# Redesigning a minibinder for bacterial D-aminopeptidase

The target is a bacterial D-aminopeptidase.

Target sequence: MKIYVSADIEGVAGVVSPQQGQPGNPEYERARRLMTEEVSAVVAGAFAGGATEVLVNDSHGPMTNLIPELLDPRAELILGKPKPMNMCAGLDGGFSGVMFTGYHTGAGRHGVLAHTVNGFAFRTIRLNGRPCSEATLNGAYAGSLGVPVLLISGDDLTAEECGEHFLDARRVVTKQALGARAARAISPALARERLRTEAEAAVREARTRRLALFTIVPPYRLEIVLNTPALADLAAIIPAAERLDPVTVGFDAGGMGDVLGWVNTVSALSAFLR

Starting binder sequence: MKKMSLVERYQFVADVTEEAYEELKAEGVEVSEEKKEKLLEPLKFAFSIFPKPYGYEKLLENIKAVLS

This is the structural model for those sequences.
Amino acid sequence: MKIYVSADIEGVAGVVSPQQGQPGNPEYERARRLMTEEVSAVVAGAFAGGATEVLVNDSHGPMTNLIPELLDPRAELILGKPKPMNMCAGLDGGFSGVMFTGYHTGAGRHGVLAHTVNGFAFRTIRLNGRPCSEATLNGAYAGSLGVPVLLISGDDLTAEECGEHFLDARRVVTKQALGARAARAISPALARERLRTEAEAAVREARTRRLALFTIVPPYRLEIVLNTPALADLAAIIPAAERLDPVTVGFDAGGMGDVLGWVNTVSALSAFLR
Amino acid sequence: MKKMSLVERYQFVADVTEEAYEELKAEGVEVSEEKKEKLLEPLKFAFSIFPKPYGYEKLLENIKAVLS
């Protein structure tokens, strides 16, 4: 039973502001500790449920947020960037399930700190006409490898959105969204206890039955709406990109790995205009 | 093109970016070395994430358009 954890920060119980997710701000150091403690609770739960290996991928911003000495010592940890597949680095078909911790809703939706991959650059990401969150993109990538989503944590709106897609995933609501930067959060201690308990139950269930996969049916048409024409000019550097209008580029992809690859490539190029 | 190592991808990106810069200069277009270097780092980052083969000539053309 190999379990993969893609860990973000925006959906952590005590996190509501961009500054809490950005190194160099006083509030960031406390937020990264809260993130690490939630992930450590998930790791402990997964092992208690019968996991034999847990791989944690730091999936937020600089991808150096998790504090290794505070993480359950049985987990291996992927840190830093660049790395292939970004939020899904190291994930393959050999895993029995994925867990998405501290996730959030997609760009243009209600929810605390809503965005998809890169809020500076992306107004909307659509895949086969469907607006995407990071959960739907990463979940569909996992599903294309035969790997079910076992657990998702984040605000109530993230849990609601993901419940429509990840039919067998356990959902841990860390906070009730009051606005884009405001929430009614459960205590960090309660969030950790619920995460540990639900991660354990999720792994026990995955050991006893085949869980539903979340998939998007190929072939894939990826469309990225950028916030400005200058950002779309950058995306158009990619020879495979089709310029659809002043702010939109499209890609045809045969696999979810290529879908994530183009999203991450466009995101990386946007740094030129920061 | 064949699968490239990380070092080869970085060199490929550096080579095509430098050629784009030099061609624009030869055409009389003002392009600062600072702008070239600012674009190079995101390109290297992108190619290290997703090593999809690109045509050199098409990539060169597209980079020139952004730098000019």

Nothing here has been measured: every structure and every effect on binding is a model's prediction.

## The binder loop beside the target's Trp262 and its flanking helices

The starting binder serves as the reference for p.Lys36Phe/p.Phe50Tyr. Its Lys36, on helix 2, has no consistent target contact, while Phe50, in the following loop, rests against the target's Asp258, Gly261 and Trp262. The pair is disfavored by the calculation and is dropped. Tyr50 keeps those neighbors and adds a hydrogen bond to Asp258, and Phe36 finds no lasting partner. These contacts do not explain the setback, and neither substitution can be blamed individually.

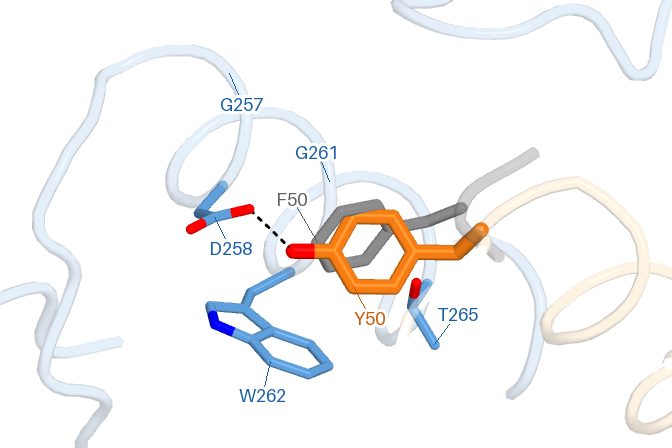
The p.Phe50Tyr substitution, with the old side chain gray, the new one orange, and target residues Gly257, Asp258, Gly261, Trp262 and Thr265 blue. Throughout, dashed lines are the polar contacts of just the one model drawn; the description keeps to bonds found in a majority of the models.

Next is p.Leu43Arg, on helix 2, where the leucine touches the target's Ile237 and Leu269. The modelled interface deteriorates severely, so Leu43 stays. The candidate cannot be placed reliably on the target, probably because a long, charged side chain is costly to bury among hydrocarbon groups.

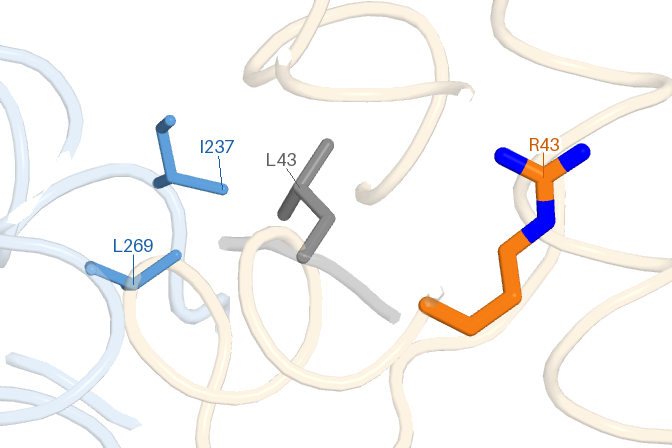
The p.Leu43Arg candidate superimposed on the reference pose, beside target residues Ile237 and Leu269.

In p.Phe50Tyr/p.Val66Phe, the same loop substitution beside the target's Trp262 accompanies one on helix 3, where Val66 touches only the target's Ile237. The modelled interaction gets stronger, and this candidate becomes the reference. Tyr50 again hydrogen-bonds to Asp258, while Phe66 spreads across the target's Asp233, Leu234, Ile237 and Phe272. Fuller coverage of that largely hydrophobic patch is a plausible contributor, although neither substitution is tested alone.

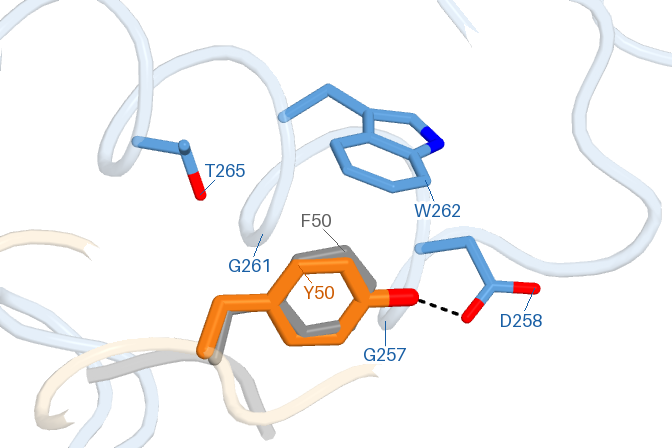
The p.Phe50Tyr substitution among target residues Gly257, Asp258, Gly261, Trp262 and Thr265.

Both helices change in p.Ala46Gln/p.Leu59Phe. On helix 2, Ala46 sits against the target's Thr265 and Leu269, and on helix 3, Leu59 meets the target's Pro239. The combination is predicted to be very harmful and is discarded. No dependable bound arrangement emerges. Both side chains grow, so crowding is a reasonable guess, as is burial of the glutamine's polar amide, but either position could be responsible.

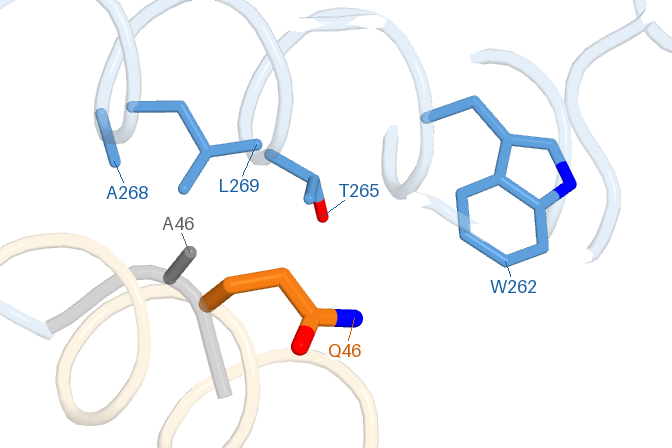
The p.Ala46Gln substitution with target residues Trp262, Thr265, Ala268 and Leu269.

## Along the binder's helix 2

With p.Phe45Tyr, a hydroxyl is added to a ring lying against the target's Lys81, Pro82 and Ala268. It is predicted to be harmless but brings no clear gain, and the reference keeps Phe45. Tyrosine touches the same residues, which suggests that the ring does the work and the hydroxyl is simply accommodated.

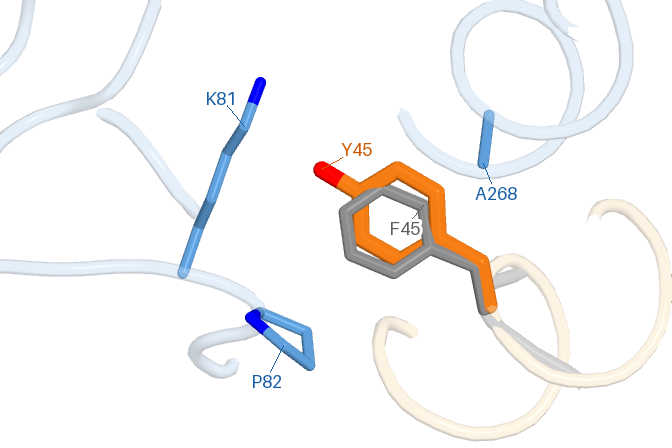
The p.Phe45Tyr substitution beside target residues Lys81, Pro82 and Ala268.

The candidate p.Leu43Lys replaces a leucine that, in the current reference, contacts the target's Leu269. The calculation strongly disfavors it, and leucine is retained. As with arginine, the binder's placement becomes uncertain. Together these results suggest that a long, positively charged side chain disrupts nonpolar packing here, whether against the target or within the binder.

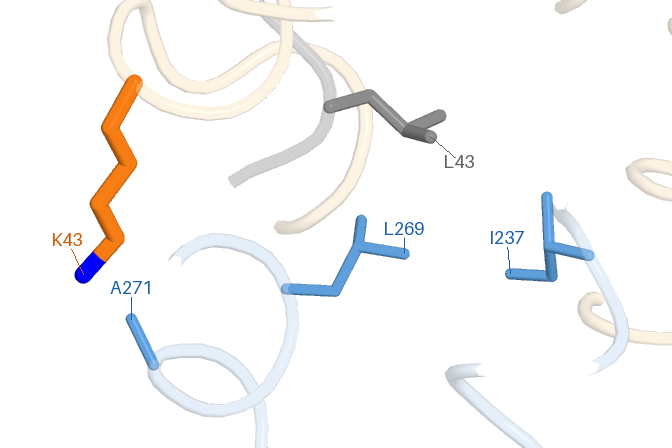
The p.Leu43Lys candidate overlaid on the reference pose, with target residues Ile237, Leu269 and Ala271.

In p.Ile49Asn/p.Tyr54Phe, the isoleucine at the end of helix 2 starts out against the target's Pro82 and Asn264, and the loop tyrosine against the target's Ile238, Pro239 and Trp262. The modelled interaction gets weaker, so neither substitution is kept. Asn49 retains only Asn264, and Phe54 has no persistent target contact. The neighbors adjust too: Tyr50 gives up Gly261 and Asp258, hydrogen bond included, for Ile238, while binder Ala46 gains Ala268 and Phe47 gains Pro239. The loop seems to settle differently, perhaps through lost nonpolar surface at 49, the missing hydroxyl at 54, or both.

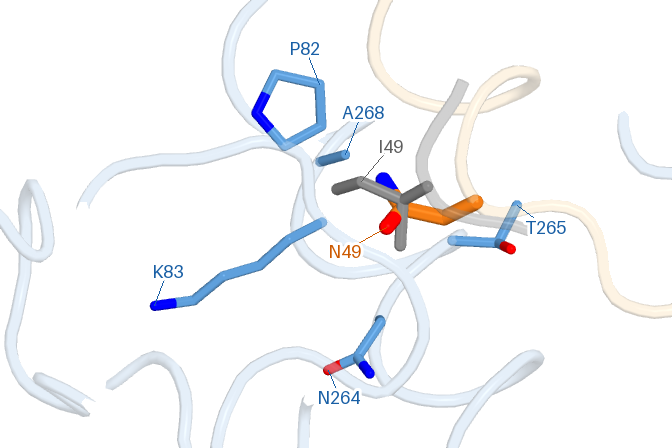
The p.Ile49Asn substitution among target residues Pro82, Lys83, Asn264, Thr265 and Ala268.

Earlier in the helix, p.Leu39Gln alters a side chain that touches the target's Ile237 and Phe272. This is predicted to diminish binding greatly, and the reference stands. There is no trustworthy pose to inspect. Glutamine is close to leucine in size, so polarity is the likelier cause: an amide would give up water here with little to hydrogen-bond to in return.

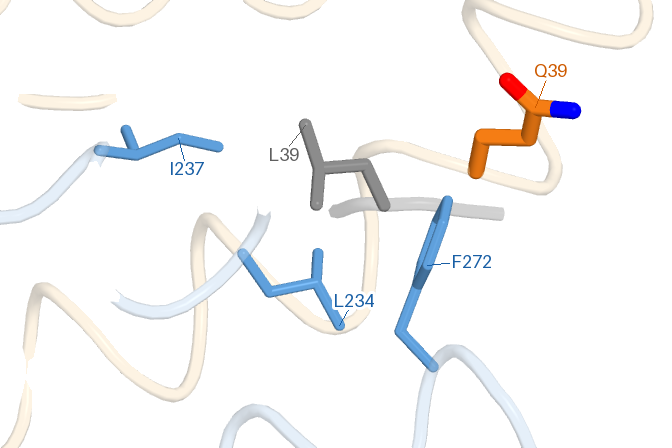
The p.Leu39Gln substitution near target residues Leu234, Ile237 and Phe272.

The substitution p.Ile49Met exchanges the branched side chain next to the target's Pro82 and Asn264 for an unbranched one. The modelled interface improves, and Met49 enters the reference. It preserves both contacts and also reaches the target's Asn86. Its length and flexibility probably let it follow the target's loop farther than isoleucine can.

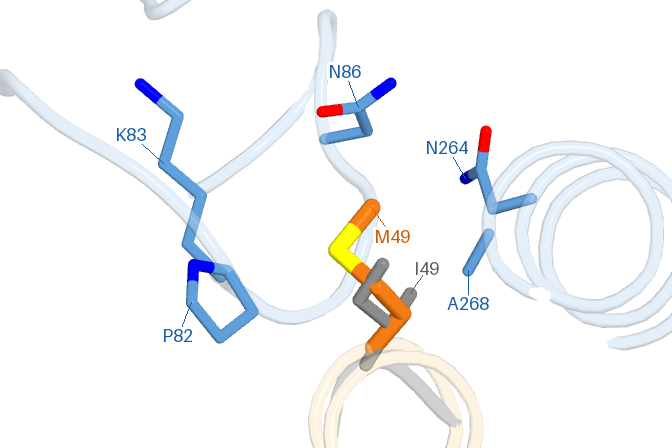
The p.Ile49Met substitution with target residues Pro82, Lys83, Asn86, Asn264 and Ala268.

## Around the connection between binder helices 2 and 3

Within the loop, p.Gly55Ala adds a methyl group to a residue with no regular target partner. Predicted binding is essentially unchanged, and glycine remains. Ala55 only grazes the target's Pro239, while binder Lys52 loses its salt bridge to Asp258 and Tyr54 loses touch with Ile238. Those interactions may therefore contribute little.

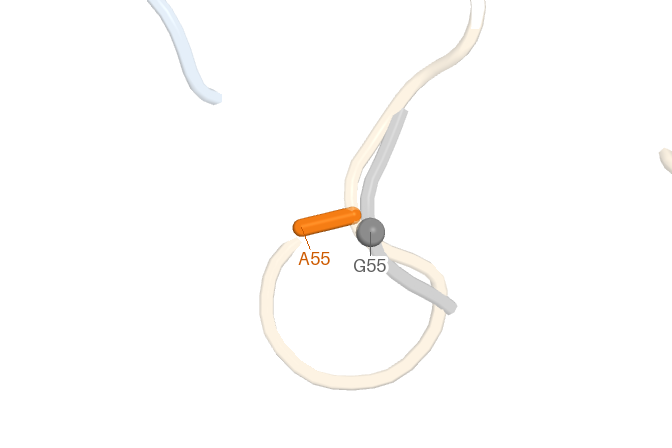
The p.Gly55Ala substitution, with no target residue near enough to be drawn.

Near the end of helix 2, p.Ser48Ala removes the hydroxyl from a serine resting on the target's Pro82. The calculation has no real preference, so Ser48 stays. Alanine still touches Pro82, suggesting that this contact does not need the hydroxyl. The salt bridge from binder Lys52 to the target's Asp258 again disappears without evident cost.

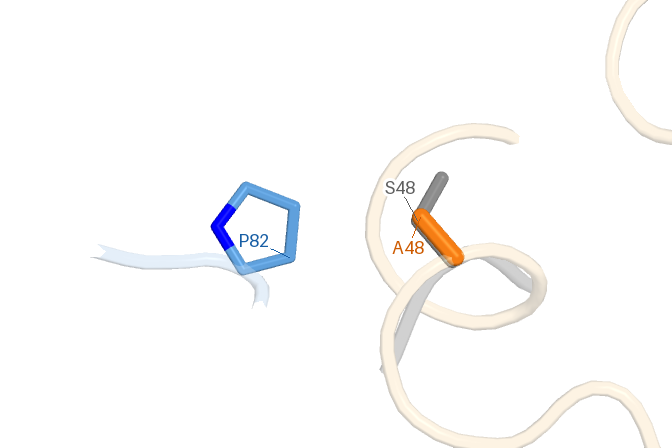
The p.Ser48Ala substitution beside the target's Pro82.

The pair p.Met49Leu/p.Asn62Met straddles the loop. Met49 touches the target's Pro82, Asn86 and Asn264, while Asn62, on helix 3, lies against the target's Ile237 and hydrogen-bonds to the backbone of Ala236 and Ile237. The modelled interaction becomes much weaker, and the pair is rejected. The complex is too uncertain for its contacts to be read. Methionine cannot reproduce an amide's hydrogen bonds at 62, and leucine has less reach at 49; either could matter.

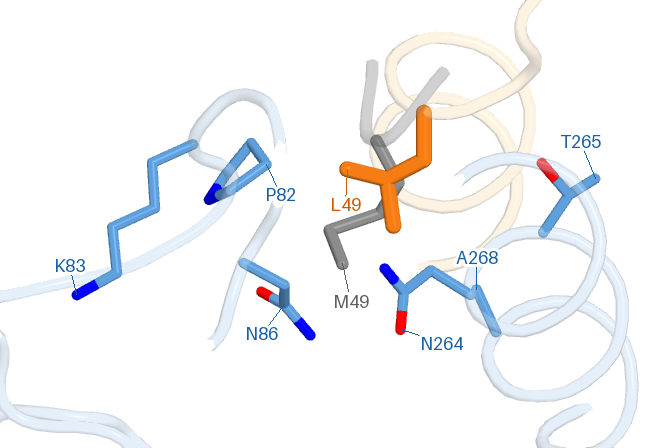
The p.Met49Leu substitution among target residues Pro82, Lys83, Asn86, Asn264, Thr265 and Ala268.

## The target's Phe272 patch and Pro82 loop

In p.Lys38Val/p.Phe66His, both original residues touch the target's Phe272. Lys38, on helix 2, also hydrogen-bonds to its backbone, and Phe66 extends over the target's Asp233, Leu234 and Ile237. The modelled interface deteriorates sharply, leaving the reference as it is. Val38 still meets Phe272 but lacks the hydrogen bond, His66 keeps only Leu234 and Ile237, and binder Lys35 also loses Phe272. A looser hold around Phe272 and a more polar ring on a hydrophobic patch are plausible causes that this candidate cannot separate.

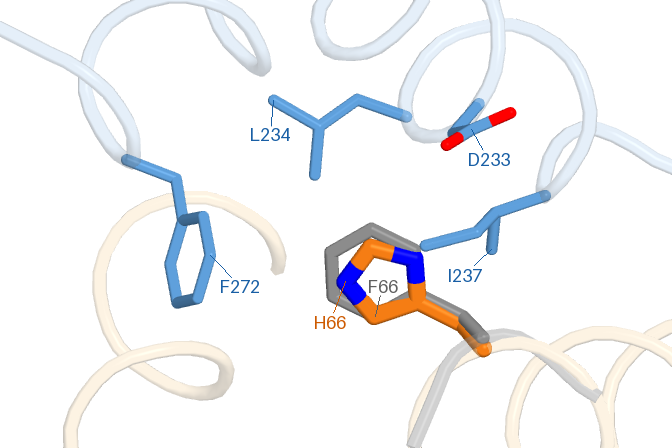
The p.Phe66His substitution with target residues Asp233, Leu234, Ile237 and Phe272.

Midway along helix 2, p.Pro42Val replaces a proline in contact with the target's Leu269, Ala271 and Phe272. It is predicted to boost binding and is carried forward. Valine has the same partners, and the differences appear elsewhere. Binder Ala46 trades Thr265 for Ala268, Phe47 picks up Thr265, and Pro51 reaches the target's Pro84, while Leu39 loses Ile237 and Leu43 loses Leu269. Proline cannot donate a helical backbone hydrogen bond, so replacing it may let the helix adjust and seat better overall.

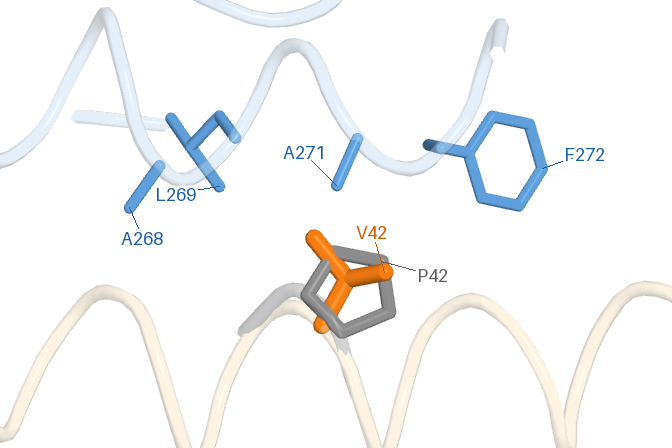
The p.Pro42Val substitution beside target residues Ala268, Leu269, Ala271 and Phe272.

With p.Ser48Phe, an aromatic ring takes the place of the serine beside the target's Pro82. The change is predicted to be harmful and is not adopted. Phe48 touches both Pro82 and Pro84, and binder Met49 gains the target's Lys83, but the contacts that Ala46, Phe47 and Pro51 have just acquired are lost. Since alanine is tolerated here, bulk is the likely problem, perhaps nudging the helix out of its seat.

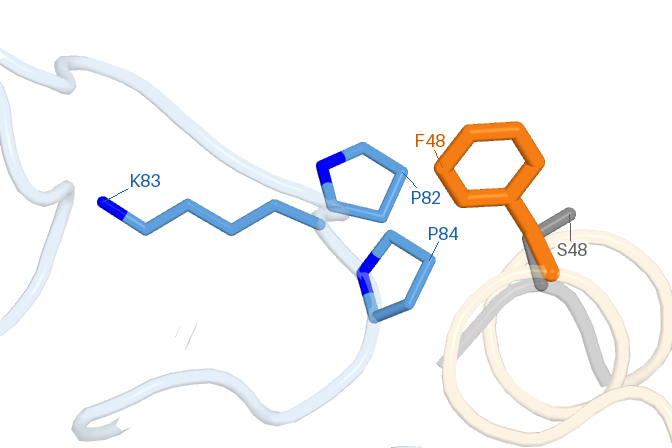
The p.Ser48Phe substitution near target residues Pro82, Lys83 and Pro84.

On helix 3, p.Phe66Leu puts an aliphatic side chain where the ring covers the target's Asp233, Leu234, Ile237 and Phe272. The modelled interaction is about as strong as before, and the reference keeps Phe66. Leucine holds all of these except Phe272. Meanwhile, binder Lys38 gains a hydrogen bond to the target's backbone at Arg274, and Asn62 loses the one to Ala236. A sizeable hydrophobic side chain appears to be sufficient at 66, aromatic or not.

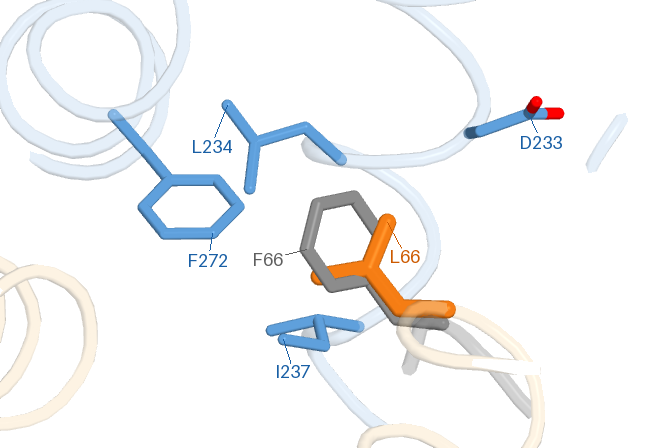
The p.Phe66Leu substitution with target residues Asp233, Leu234, Ile237 and Phe272.

## The interface as a whole

The best design carries p.Pro42Val/p.Ile49Met/p.Phe50Tyr/p.Val66Phe, and the calculation favors it over the starting binder by a wide margin.

Final binder sequence: MKKMSLVERYQFVADVTEEAYEELKAEGVEVSEEKKEKLLEVLKFAFSMYPKPYGYEKLLENIKAFLS

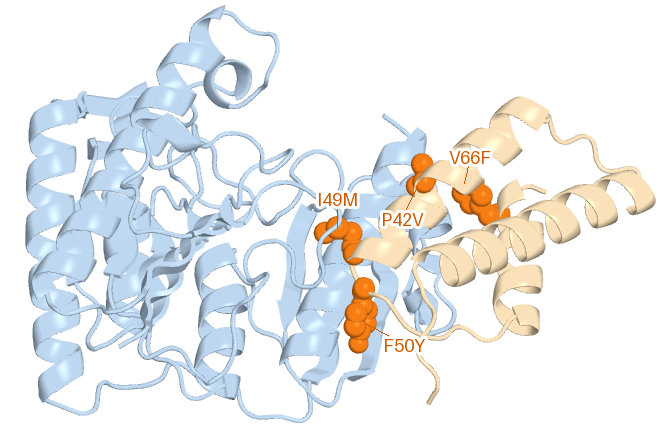
The final complex, with the target pale blue, the binder pale orange, and side chains that differ from the start as orange spheres.

The predictions favor a largely nonpolar helix 2 laid along the target from Asn264 to Phe272. On the binder, that means valine in preference to proline at 42, phenylalanine or tyrosine at 45, a small residue at 48, and a flexible methionine at 49 reaching toward the target's Asn86. On helix 3, phenylalanine or leucine at 66 suits the patch around the target's Leu234 and Ile237.

The favored design also has hydrogen bonds from binder Lys38 and Asn62 to the target's backbone and from Tyr50 to Asp258. Its small Ala46 faces the target's helix, and Tyr54 and Leu59 rest on the target's Pro239. These are sensible to preserve, though the evidence for each comes from paired substitutions.

The predictions argue most clearly against positive charge at binder position 43, a polar amide at 39 and a bulky ring at 48. An added contact is not enough on its own: the calculation appears to reward extra reach when the rest of the binder stays well seated.